# Reading a nanobody interface on a DUF952 domain

## The surface under the binder

The patch of target that concerns us is a mixed one. Helix residues L11, L25 and F47 give it a greasy floor, and H46 sits beside F47. K8, on a strand, brings a positive charge, and E50, in a loop, a negative one. Two more loops form the edges: a polar one with N28 and N29, and another running through L73, E74 and G75. The target is a DUF952 domain-containing protein from Bacillota.

Target sequence: MLILHCIKEKLYEEMREDRYFGKVLLKNNPFIHCSSIEYFWRVSPHFDNEKEKLVLLVIDTDNLDVPVKWEDLEGCGREYPHIYGLVKMEAIKNVLPYLKKEDGTWIKNEELKHIADK

The binder is a nanobody, numbered straight along the chain shown. Its CDR3 covers most of the patch, while CDR1 and CDR2 face the L73–G75 loop.

Starting nanobody: DVQLVESGGGLVQAGGSLGLSCAASGTIYSVLYVGWYRQAPGKQREMVATSLSNGNTYYADSAKGRFTISRDNAKNTVYLQMNSLKPEDTAVYYCNYHLMDSNLIYNNYWGQGTQVTVSS

Predicted complex (target, then binder):
Amino acid sequence: MLILHCIKEKLYEEMREDRYFGKVLLKNNPFIHCSSIEYFWRVSPHFDNEKEKLVLLVIDTDNLDVPVKWEDLEGCGREYPHIYGLVKMEAIKNVLPYLKKEDGTWIKNEELKHIADK
Amino acid sequence: DVQLVESGGGLVQAGGSLGLSCAASGTIYSVLYVGWYRQAPGKQREMVATSLSNGNTYYADSAKGRFTISRDNAKNTVYLQMNSLKPEDTAVYYCNYHLMDSNLIYNNYWGQGTQVTVSS
């Protein structure tokens, strides 16, 4: 199953030389926050005002050697996938550019459009 | 880059009340949940109250009916109103924010703690 994680491009580049991704994300939190492809449009407003380049990591949960838990931490009635450990670099199937309109809102990547928003 | 400051602790008589506050400063993109924890000497830190982003609140059994968590999102401040205090409420109280910081990373941030002492 494919899930998404949005991160600053520079921060991803600092970690990708390791065999595992996510050390800085786990420093003070036991899991890495992710989204389903269907729900990412609900998450993208967090990034509207970010000026640095962002990337979307496309992670295949079948290639993870750590648990994924689907949890509703904000009480919104929707569960989001949380990765409880480091991500093997082989589980990152694609690194997509985070595309923005002129107003800063997310443009869904062509690679993701076959999965409808919910 | 995110800093939490608790205030409002002190010495109070049993049956009395105290209000705690915790202000978060720094670049904060999103707050997923916020809460209060406490730790008495020789005991583990325990949850007292949690407020989710949707406004739902949760309380430890020991706090239900006596304590009220509230928040002012515009000021990034969380409050704990503690009524009908008992000597067993004596502890260091910590605020906790689970928030997205300037690196766009969700982390847990903790205050330094404020002492609450309830005398009989």
């Amino acid at each position: 199953m494919l899930i998404l994680h949005c991160i600053k491009e520079k921060l991803y580049e600092e970690m990708r030389e390791d065999r595992y991704f996510g050390k800085v994300l786990l420093k003070n939190n036991p899991f890495i926050h992710c989204s389903s492809i269907e729900y990412f449009w609900r998450v993208s407003p967090h990034f509207d005002n970010e000026k640095e380049k962002l990337v979307l990591l496309v992670i295949d949960t079948d290639n993870l050697d750590v648990p994924v838990k689907w949890e509703d931490l904000e009480g919104c009635g929707r569960e989001y996938p949380h990765i409880y450990g480091l991500v093997k670099m082989e589980a990152i199937k694609n690194v997509l550019p985070y595309l923005k309109k002129e107003d800063g809102t997310w443009i869904k990547n062509e690679e993701l459009k076959h999965i409808a928003d919910k | 880059d995110v800093q939490l400051v608790e205030s409002g602790g002190g010495l109070v008589q049993a049956g009395g009340s105290l209000g705690l506050s915790c202000a978060a400063s720094g670049t904060i993109y999103s707050v997923l949940y916020v809460g209060w924890y406490r730790q008495a000497p020789g005991k583990q830190r325990e949850m007292v109250a949690t407020s989710l982003s949707n406004g739902n609140t949760y309380y430890a059994d020991s706090a239900k009916g006596r304590f009220t968590i509230s928040r002012d999102n515009a000021k990034n401040t969380v409050y704990l109103q503690m009524n009908s205090l008992k000597p067993e409420d004596t502890a260091v109280y910590y605020c906790n924010y689970h928030l997205m910081d300037s690196n766009l990373i969700y982390n847990n941030y903790w205050g330094q703690g404020t002492q609450v002492t309830v005398s009989s």

Every structure and every binding effect described here was computed; none was measured at the bench. Each mutant was built on the running best and compared with it.

## CDR3 along the N28–N29 loop and the helices

We began near the end of CDR3 with N108S. Binding-wise, the N108S variant was predicted to be far improved, and it became the running best. The binder's N108 had shared a backbone-to-backbone H-bond with target N28 and another H-bond with N29. S108 kept only the first. The pose also shifted: Y33 now packed on E74, Y37 and T50 bonded to the backbones of L73 and E74, while L32 let go of that loop and N54 lost its bond to G75's backbone. The gain probably came from the new pose, since serine itself made fewer contacts.

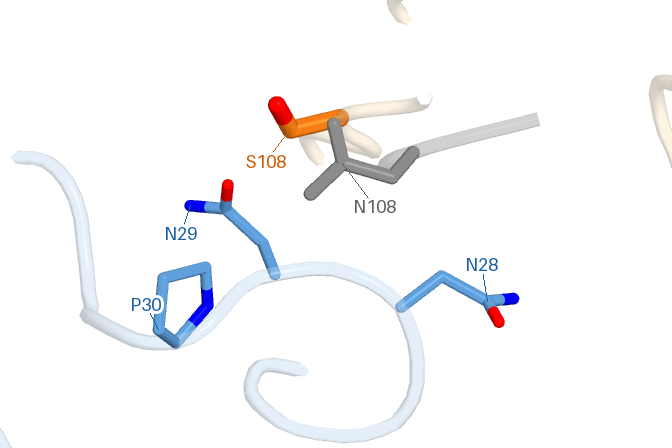
N108S in close-up, old side chain gray, new one orange, and target residues N28, N29 and P30 blue. Throughout, dashed lines are the polar contacts of just the one model drawn; the description keeps to bonds found in a majority of the models.

Next came a CDR3 pair, I105F/Y109R. Honestly, this mutant looked like a step backward in the predictions, so S108 stayed alone as the carried swap. I105 had sat on L11, V24 and L25; F105 kept all three and added M15. Y109 had only brushed N28, and R109 found no steady partner. Elsewhere, H98 lost its H-bond and packing on H33, and N107 its H-bond to N28. Those lost polar contacts may explain the drop, but the pair can't tell us which swap was responsible.

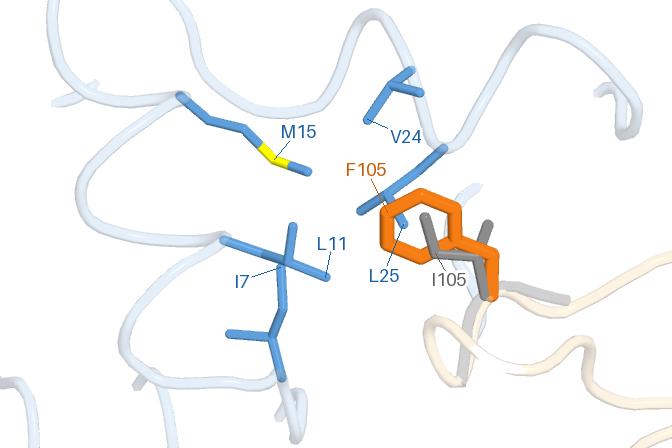
I105F in close-up, with target residues I7, L11, M15, V24 and L25.

Then N103D/Y106F, also in CDR3. The way I see it, this pair was a predicted loss for binding, and it was set aside. N103 had hardly met K8 and L11, whereas D103 formed a salt bridge with K8, a natural match of opposite charges. F106 still packed on H33, as Y106 had. The contacts don't explain the result.

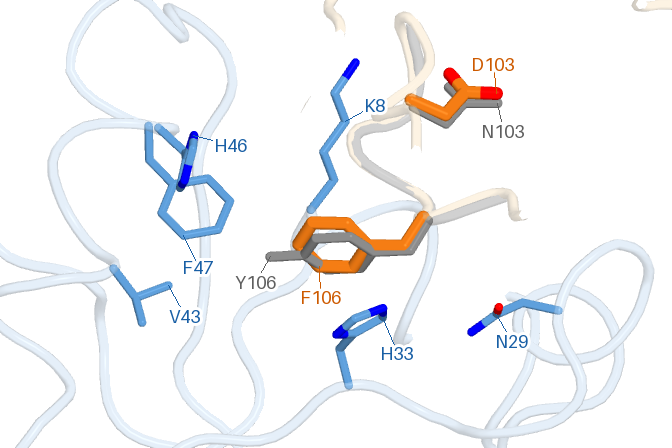
N103D/Y106F in close-up, with target residues K8, N29, H33, V43, H46 and F47.

## CDR2 meets E74, CDR3 meets N28

The next mutant paired CDR2 with CDR3: L52N/N107H. Following these swaps, the modelled complex showed improved binding, and both were carried forward. L52 had rested its greasy side chain on E74; N52 made an H-bond to it instead. H107 kept the H-bond and packing that N107 had with N28, and Y58 picked up packing on E74. My inference is that a polar side chain suited acidic E74 better than leucine did, though the two swaps were never separated.

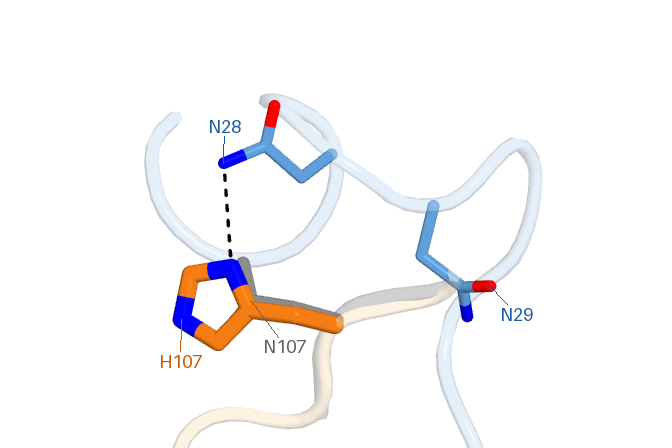
N107H in close-up, with target residues N28 and N29.

## CDR3 from L104 to position 108

Back to position 108, with S108Y. Binding-wise, this variant was predicted to be about unchanged, so serine stayed. Y108 kept the backbone pairing with N28 and added packing on N29 and F31. Perhaps the extra aromatic surface was offset by some cost that the contacts don't show.

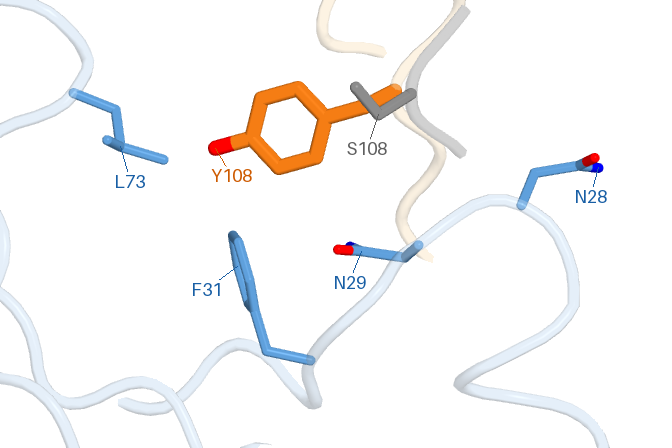
S108Y in close-up, with target residues N28, N29, F31 and L73.

Y106P was a swap on its own, in the middle of CDR3. Honestly, the mutant looked like a step backward by prediction, and Y106 stayed. P106 still touched H33, and N103 even gained packing on L11. Proline, though, is smaller and not aromatic, so it may have offered H33 a poorer partner than tyrosine.

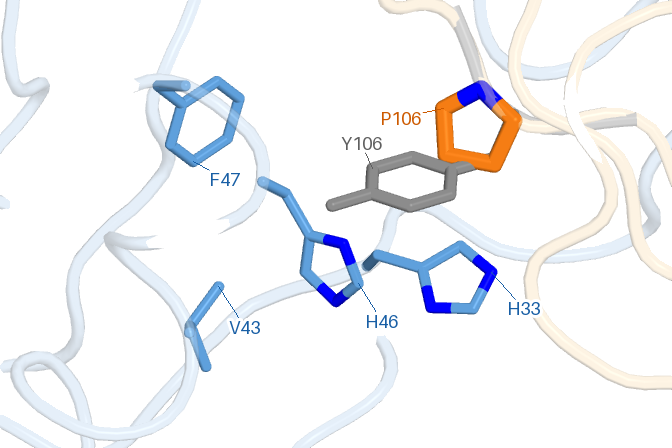
Y106P in close-up, with target residues H33, V43, H46 and F47.

L104G/Y106F followed. The way I see it, this pair was a loss for predicted binding, and neither swap was kept. L104 had packed on K8, F47, E50 and L54; G104 scarcely reached K8 and F47. F106 held on to H33 and added F47. Glycine has no side chain to fill leucine's space, which probably hurt, but the pair doesn't prove it.

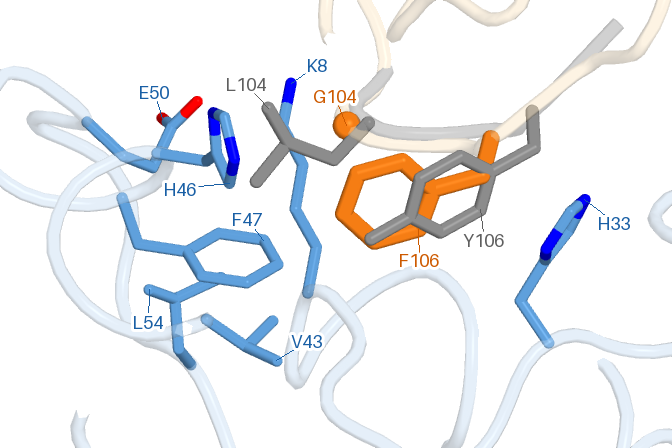
L104G/Y106F in close-up, with target residues K8, H33, V43, H46, F47, E50 and L54.

The same leucine came up again in L104Y/S108L. Following these swaps, the modelled complex showed severely impaired binding, and the running best stood. Y104 kept K8, F47 and E50, and gained an H-bond to E50, but lost L54. L108 kept its backbone bond with N28 and added P30. Meanwhile L32 left H46, M47 left G75 and I105 left V24. The bulkier tyrosine may have disturbed its neighbours, though L108 could have contributed.

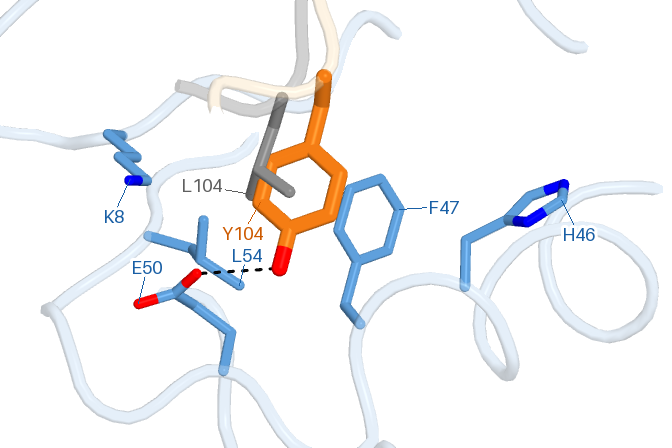
L104Y in close-up, with target residues K8, H46, F47, E50 and L54.

The next mutant was Y106F/S108I. Binding-wise, the variant was predicted to be about unchanged, so it was not adopted. F106 packed on H33 just as Y106 had, and I108 kept the N28 backbone pairing while packing on N29 and F31. The simplest reading is that neither swap mattered much, though two opposing effects could also have cancelled.

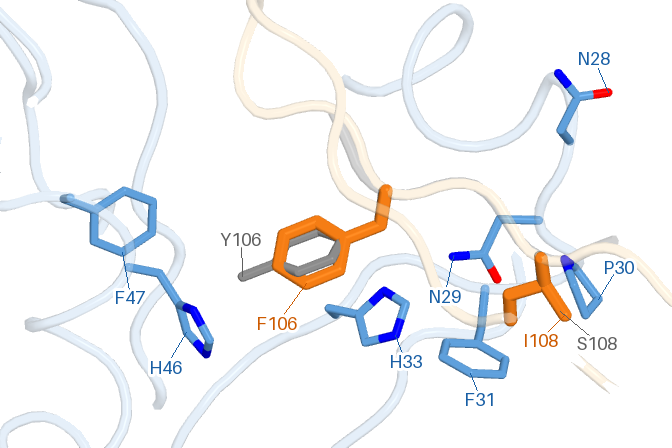
Y106F/S108I in close-up, with target residues N28, N29, P30, F31, H33, H46 and F47.

## CDR1 at E74, CDR3 at K8 and N29

Y33E/Y109V reached into CDR1 as well as CDR3. Honestly, this mutant looked like a big step backward in the predictions, and it was dropped. Y33 had packed on E74; E33 only grazed L73. Y109 had packed on N28, and V109 held nothing steadily. Y37 and T50 lost their bonds to the backbones of L73 and E74, and M47 came off G75. A negative side chain placed near E74 would be expected to be repelled, which may be much of the story.

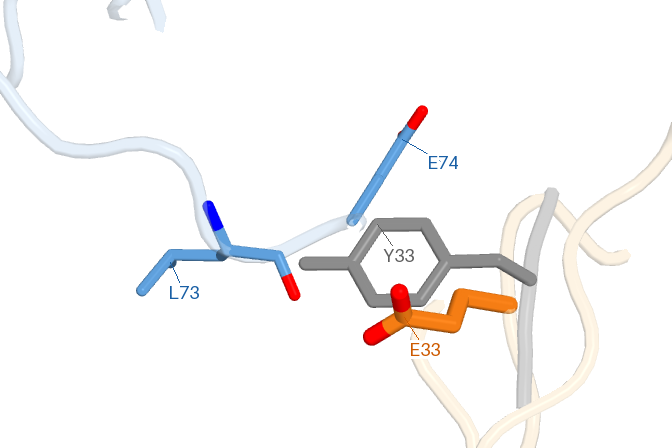
Y33E in close-up, with target residues L73 and E74.

N103D returned, this time as N103D/S108Q. The way I see it, the pair was a gain for predicted binding, and both swaps joined the running best. D103 again made the salt bridge with K8, where N103 had made only slight contact. Q108 kept the backbone pairing with N28 and added an H-bond and packing on N29. Charge matched to charge and amide to amide is a reasonable explanation, with the credit shared.

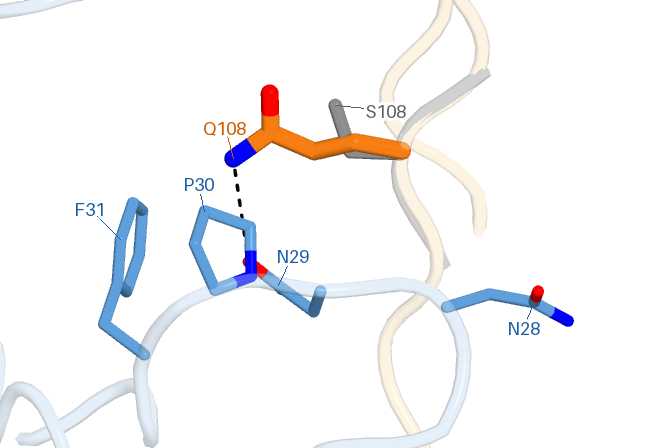
S108Q in close-up, with target residues N28, N29, P30 and F31.

## CDR2 against the E74–C76 loop

Now CDR2, with Y58R alone. Following this swap, the modelled complex showed severely impaired binding, so Y58 stayed. Y58 had packed on E74, G75 and C76; R58 kept only G75. The backbone bonds from Y37 and T50 went, as did M47's packing, while Y29 and Y106 found new bonds to H46's backbone and to H33. Arginine might have been expected to pair with E74, but no such contact appeared, and the lost aromatic ring was probably costly.

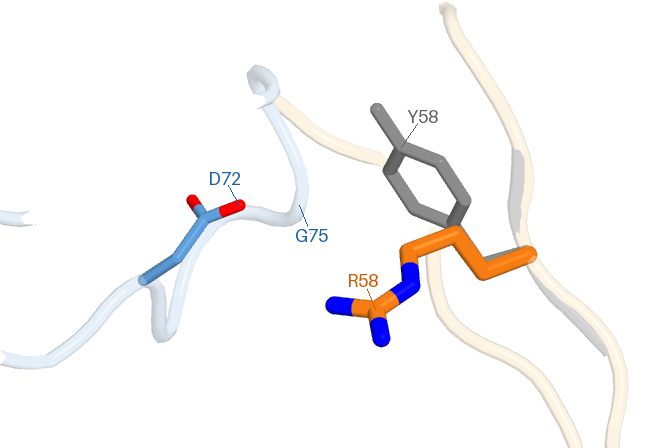
Y58R in close-up, the old binder laid onto the new pose, with target residues D72 and G75.

Y58W/S102G put a different ring at the same CDR2 site and changed a CDR3 serine. Binding-wise, the variant was predicted to be far worse, and it went no further. Yet W58 still packed on E74, G75 and C76, and G102 kept the backbone H-bond to K8. Only M47's packing on G75 vanished. The contacts don't account for so large a drop.

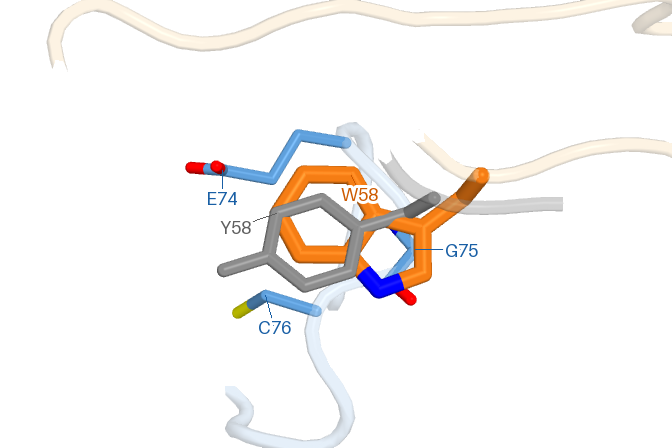
Y58W in close-up, with target residues E74, G75 and C76.

T50K was another single swap in CDR2. Honestly, the mutant looked like a big step backward by prediction, and T50 stayed. T50 had packed on E74 and bonded to its backbone; K50 bonded to L73's backbone instead. Y37 lost its own bond there, L32 left H46 and M47 left G75. Lysine is much longer than threonine, so it may simply have been too large for this spot.

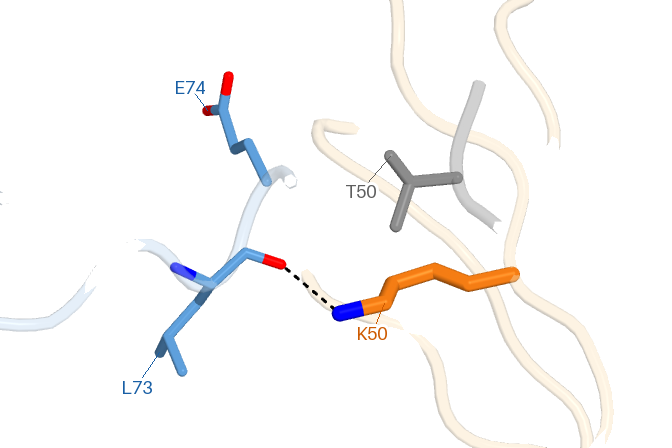
T50K in close-up, with target residues L73 and E74.

## All three loops at their edges

L32N/Q108L joined CDR1 and CDR3. The way I see it, this was a loss for predicted binding, and the running best held. L32 had packed on H46, which N32 hardly reached. L108 kept the N28 backbone pairing and made a backbone H-bond to N29, but packed on F31 rather than N29. Each swap put the less suitable polarity at its site, which may be why the pair fell short.

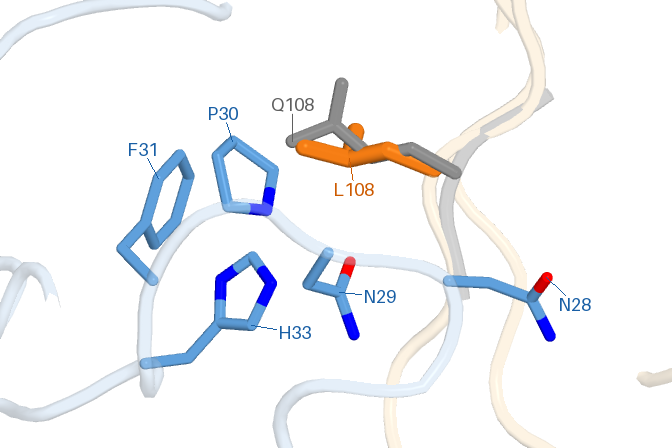
Q108L in close-up, with target residues N28, N29, P30, F31 and H33.

T50I/Y58G changed two CDR2 residues together. Following these swaps, the modelled complex showed severely impaired binding, and neither was kept. I50 still packed on E74 but lost the bond to its backbone, and G58 touched nothing steadily. N52's bond to E74, Y37's to L73 and M47's packing on G75 disappeared too. Isoleucine's side chain cannot H-bond and glycine has none, so both losses make sense, but their shares are unknown.

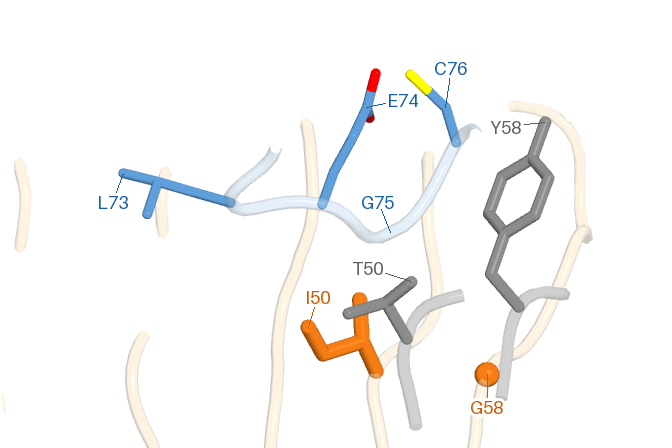
T50I/Y58G in close-up, with target residues L73, E74, G75 and C76.

Y33W/L104G followed. Binding-wise, the variant was predicted to be impaired, so Y33 and L104 stayed. W33 packed on both L73 and E74, where Y33 had only E74. G104 lost K8, F47 and E50 altogether. The missing leucine side chain is the likelier culprit, although the tryptophan was not tested alone.

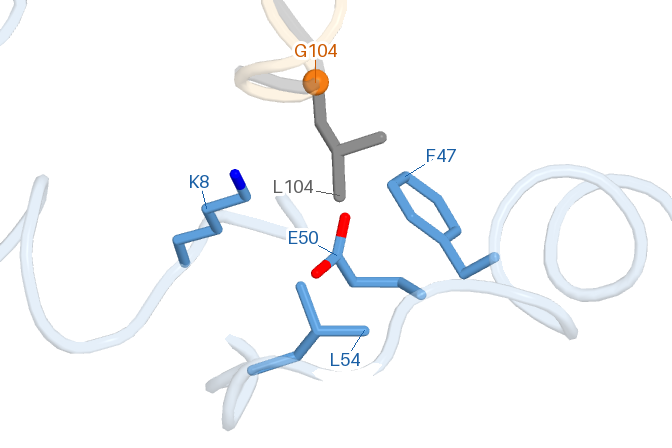
L104G in close-up, with target residues K8, F47, E50 and L54.

Then H107Y/Q108T, in CDR3. Honestly, this mutant looked like a step backward in the predictions, and it was not adopted. Y107 packed on N28 without H107's H-bond. T108 kept an H-bond to N29 but lost the backbone pairing with N28 and the packing on N29. Y109's H-bond to N28 went as well. Fewer polar contacts with this loop probably explain the drop.

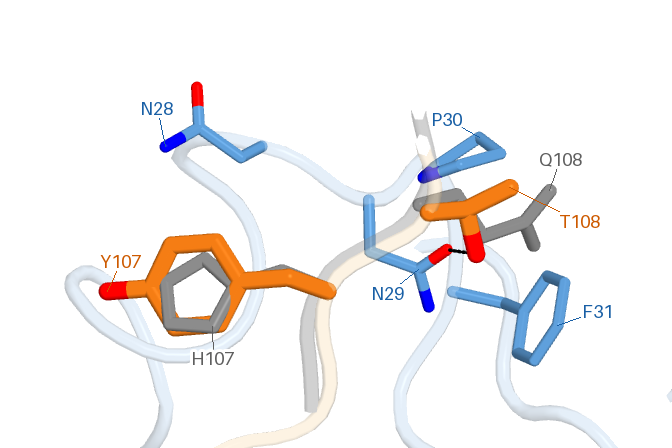
H107Y/Q108T in close-up, with target residues N28, N29, P30 and F31.

## The assembled interface

The overall best was therefore the N103D/S108Q mutant. Relative to the start it carries L52N, N103D, N107H and N108Q, and it was predicted to bind far better, with a confidently modelled interface.

Final nanobody: DVQLVESGGGLVQAGGSLGLSCAASGTIYSVLYVGWYRQAPGKQREMVATSNSNGNTYYADSAKGRFTISRDNAKNTVYLQMNSLKPEDTAVYYCNYHLMDSDLIYHQYWGQGTQVTVSS

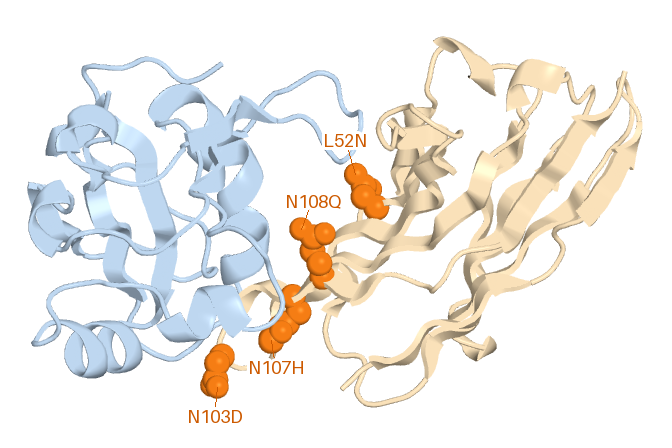
The whole final complex, target pale blue and binder pale orange, with the side chains that differ from the start as orange spheres.

## What this target wants from a binder

The predictions favor a greasy, well-filled centre. That means leucine at 104, over K8, F47 and E50, and isoleucine at 105, over L11, V24 and L25. Glycine and tyrosine at 104 appeared only in losing pairs, as did phenylalanine at 105, so the case is suggestive rather than isolated.

Around that centre they favor matched polarity. Aspartate at 103 faces K8, though it sat in one losing pair before a winning one. Asparagine at 52 reaches E74, and histidine at 107 reaches N28. Position 108 tolerated several side chains while its backbone held N28; glutamine, which also engages N29, came out ahead alongside D103.

CDR2 looks least forgiving. Threonine at 50 and tyrosine at 58 hold the E74–C76 loop, and lysine at 50 or arginine at 58 was predicted to be very costly even alone. An aromatic ring at 33 seems wise, and one at 106 too: proline there lost on its own, while phenylalanine gave mixed results.

What to avoid, then, is a negative charge beside E74, a long charged side chain in CDR2, or an empty space where L104 sits. And a new contact is no guarantee: several mutants gained one and were still predicted to bind worse.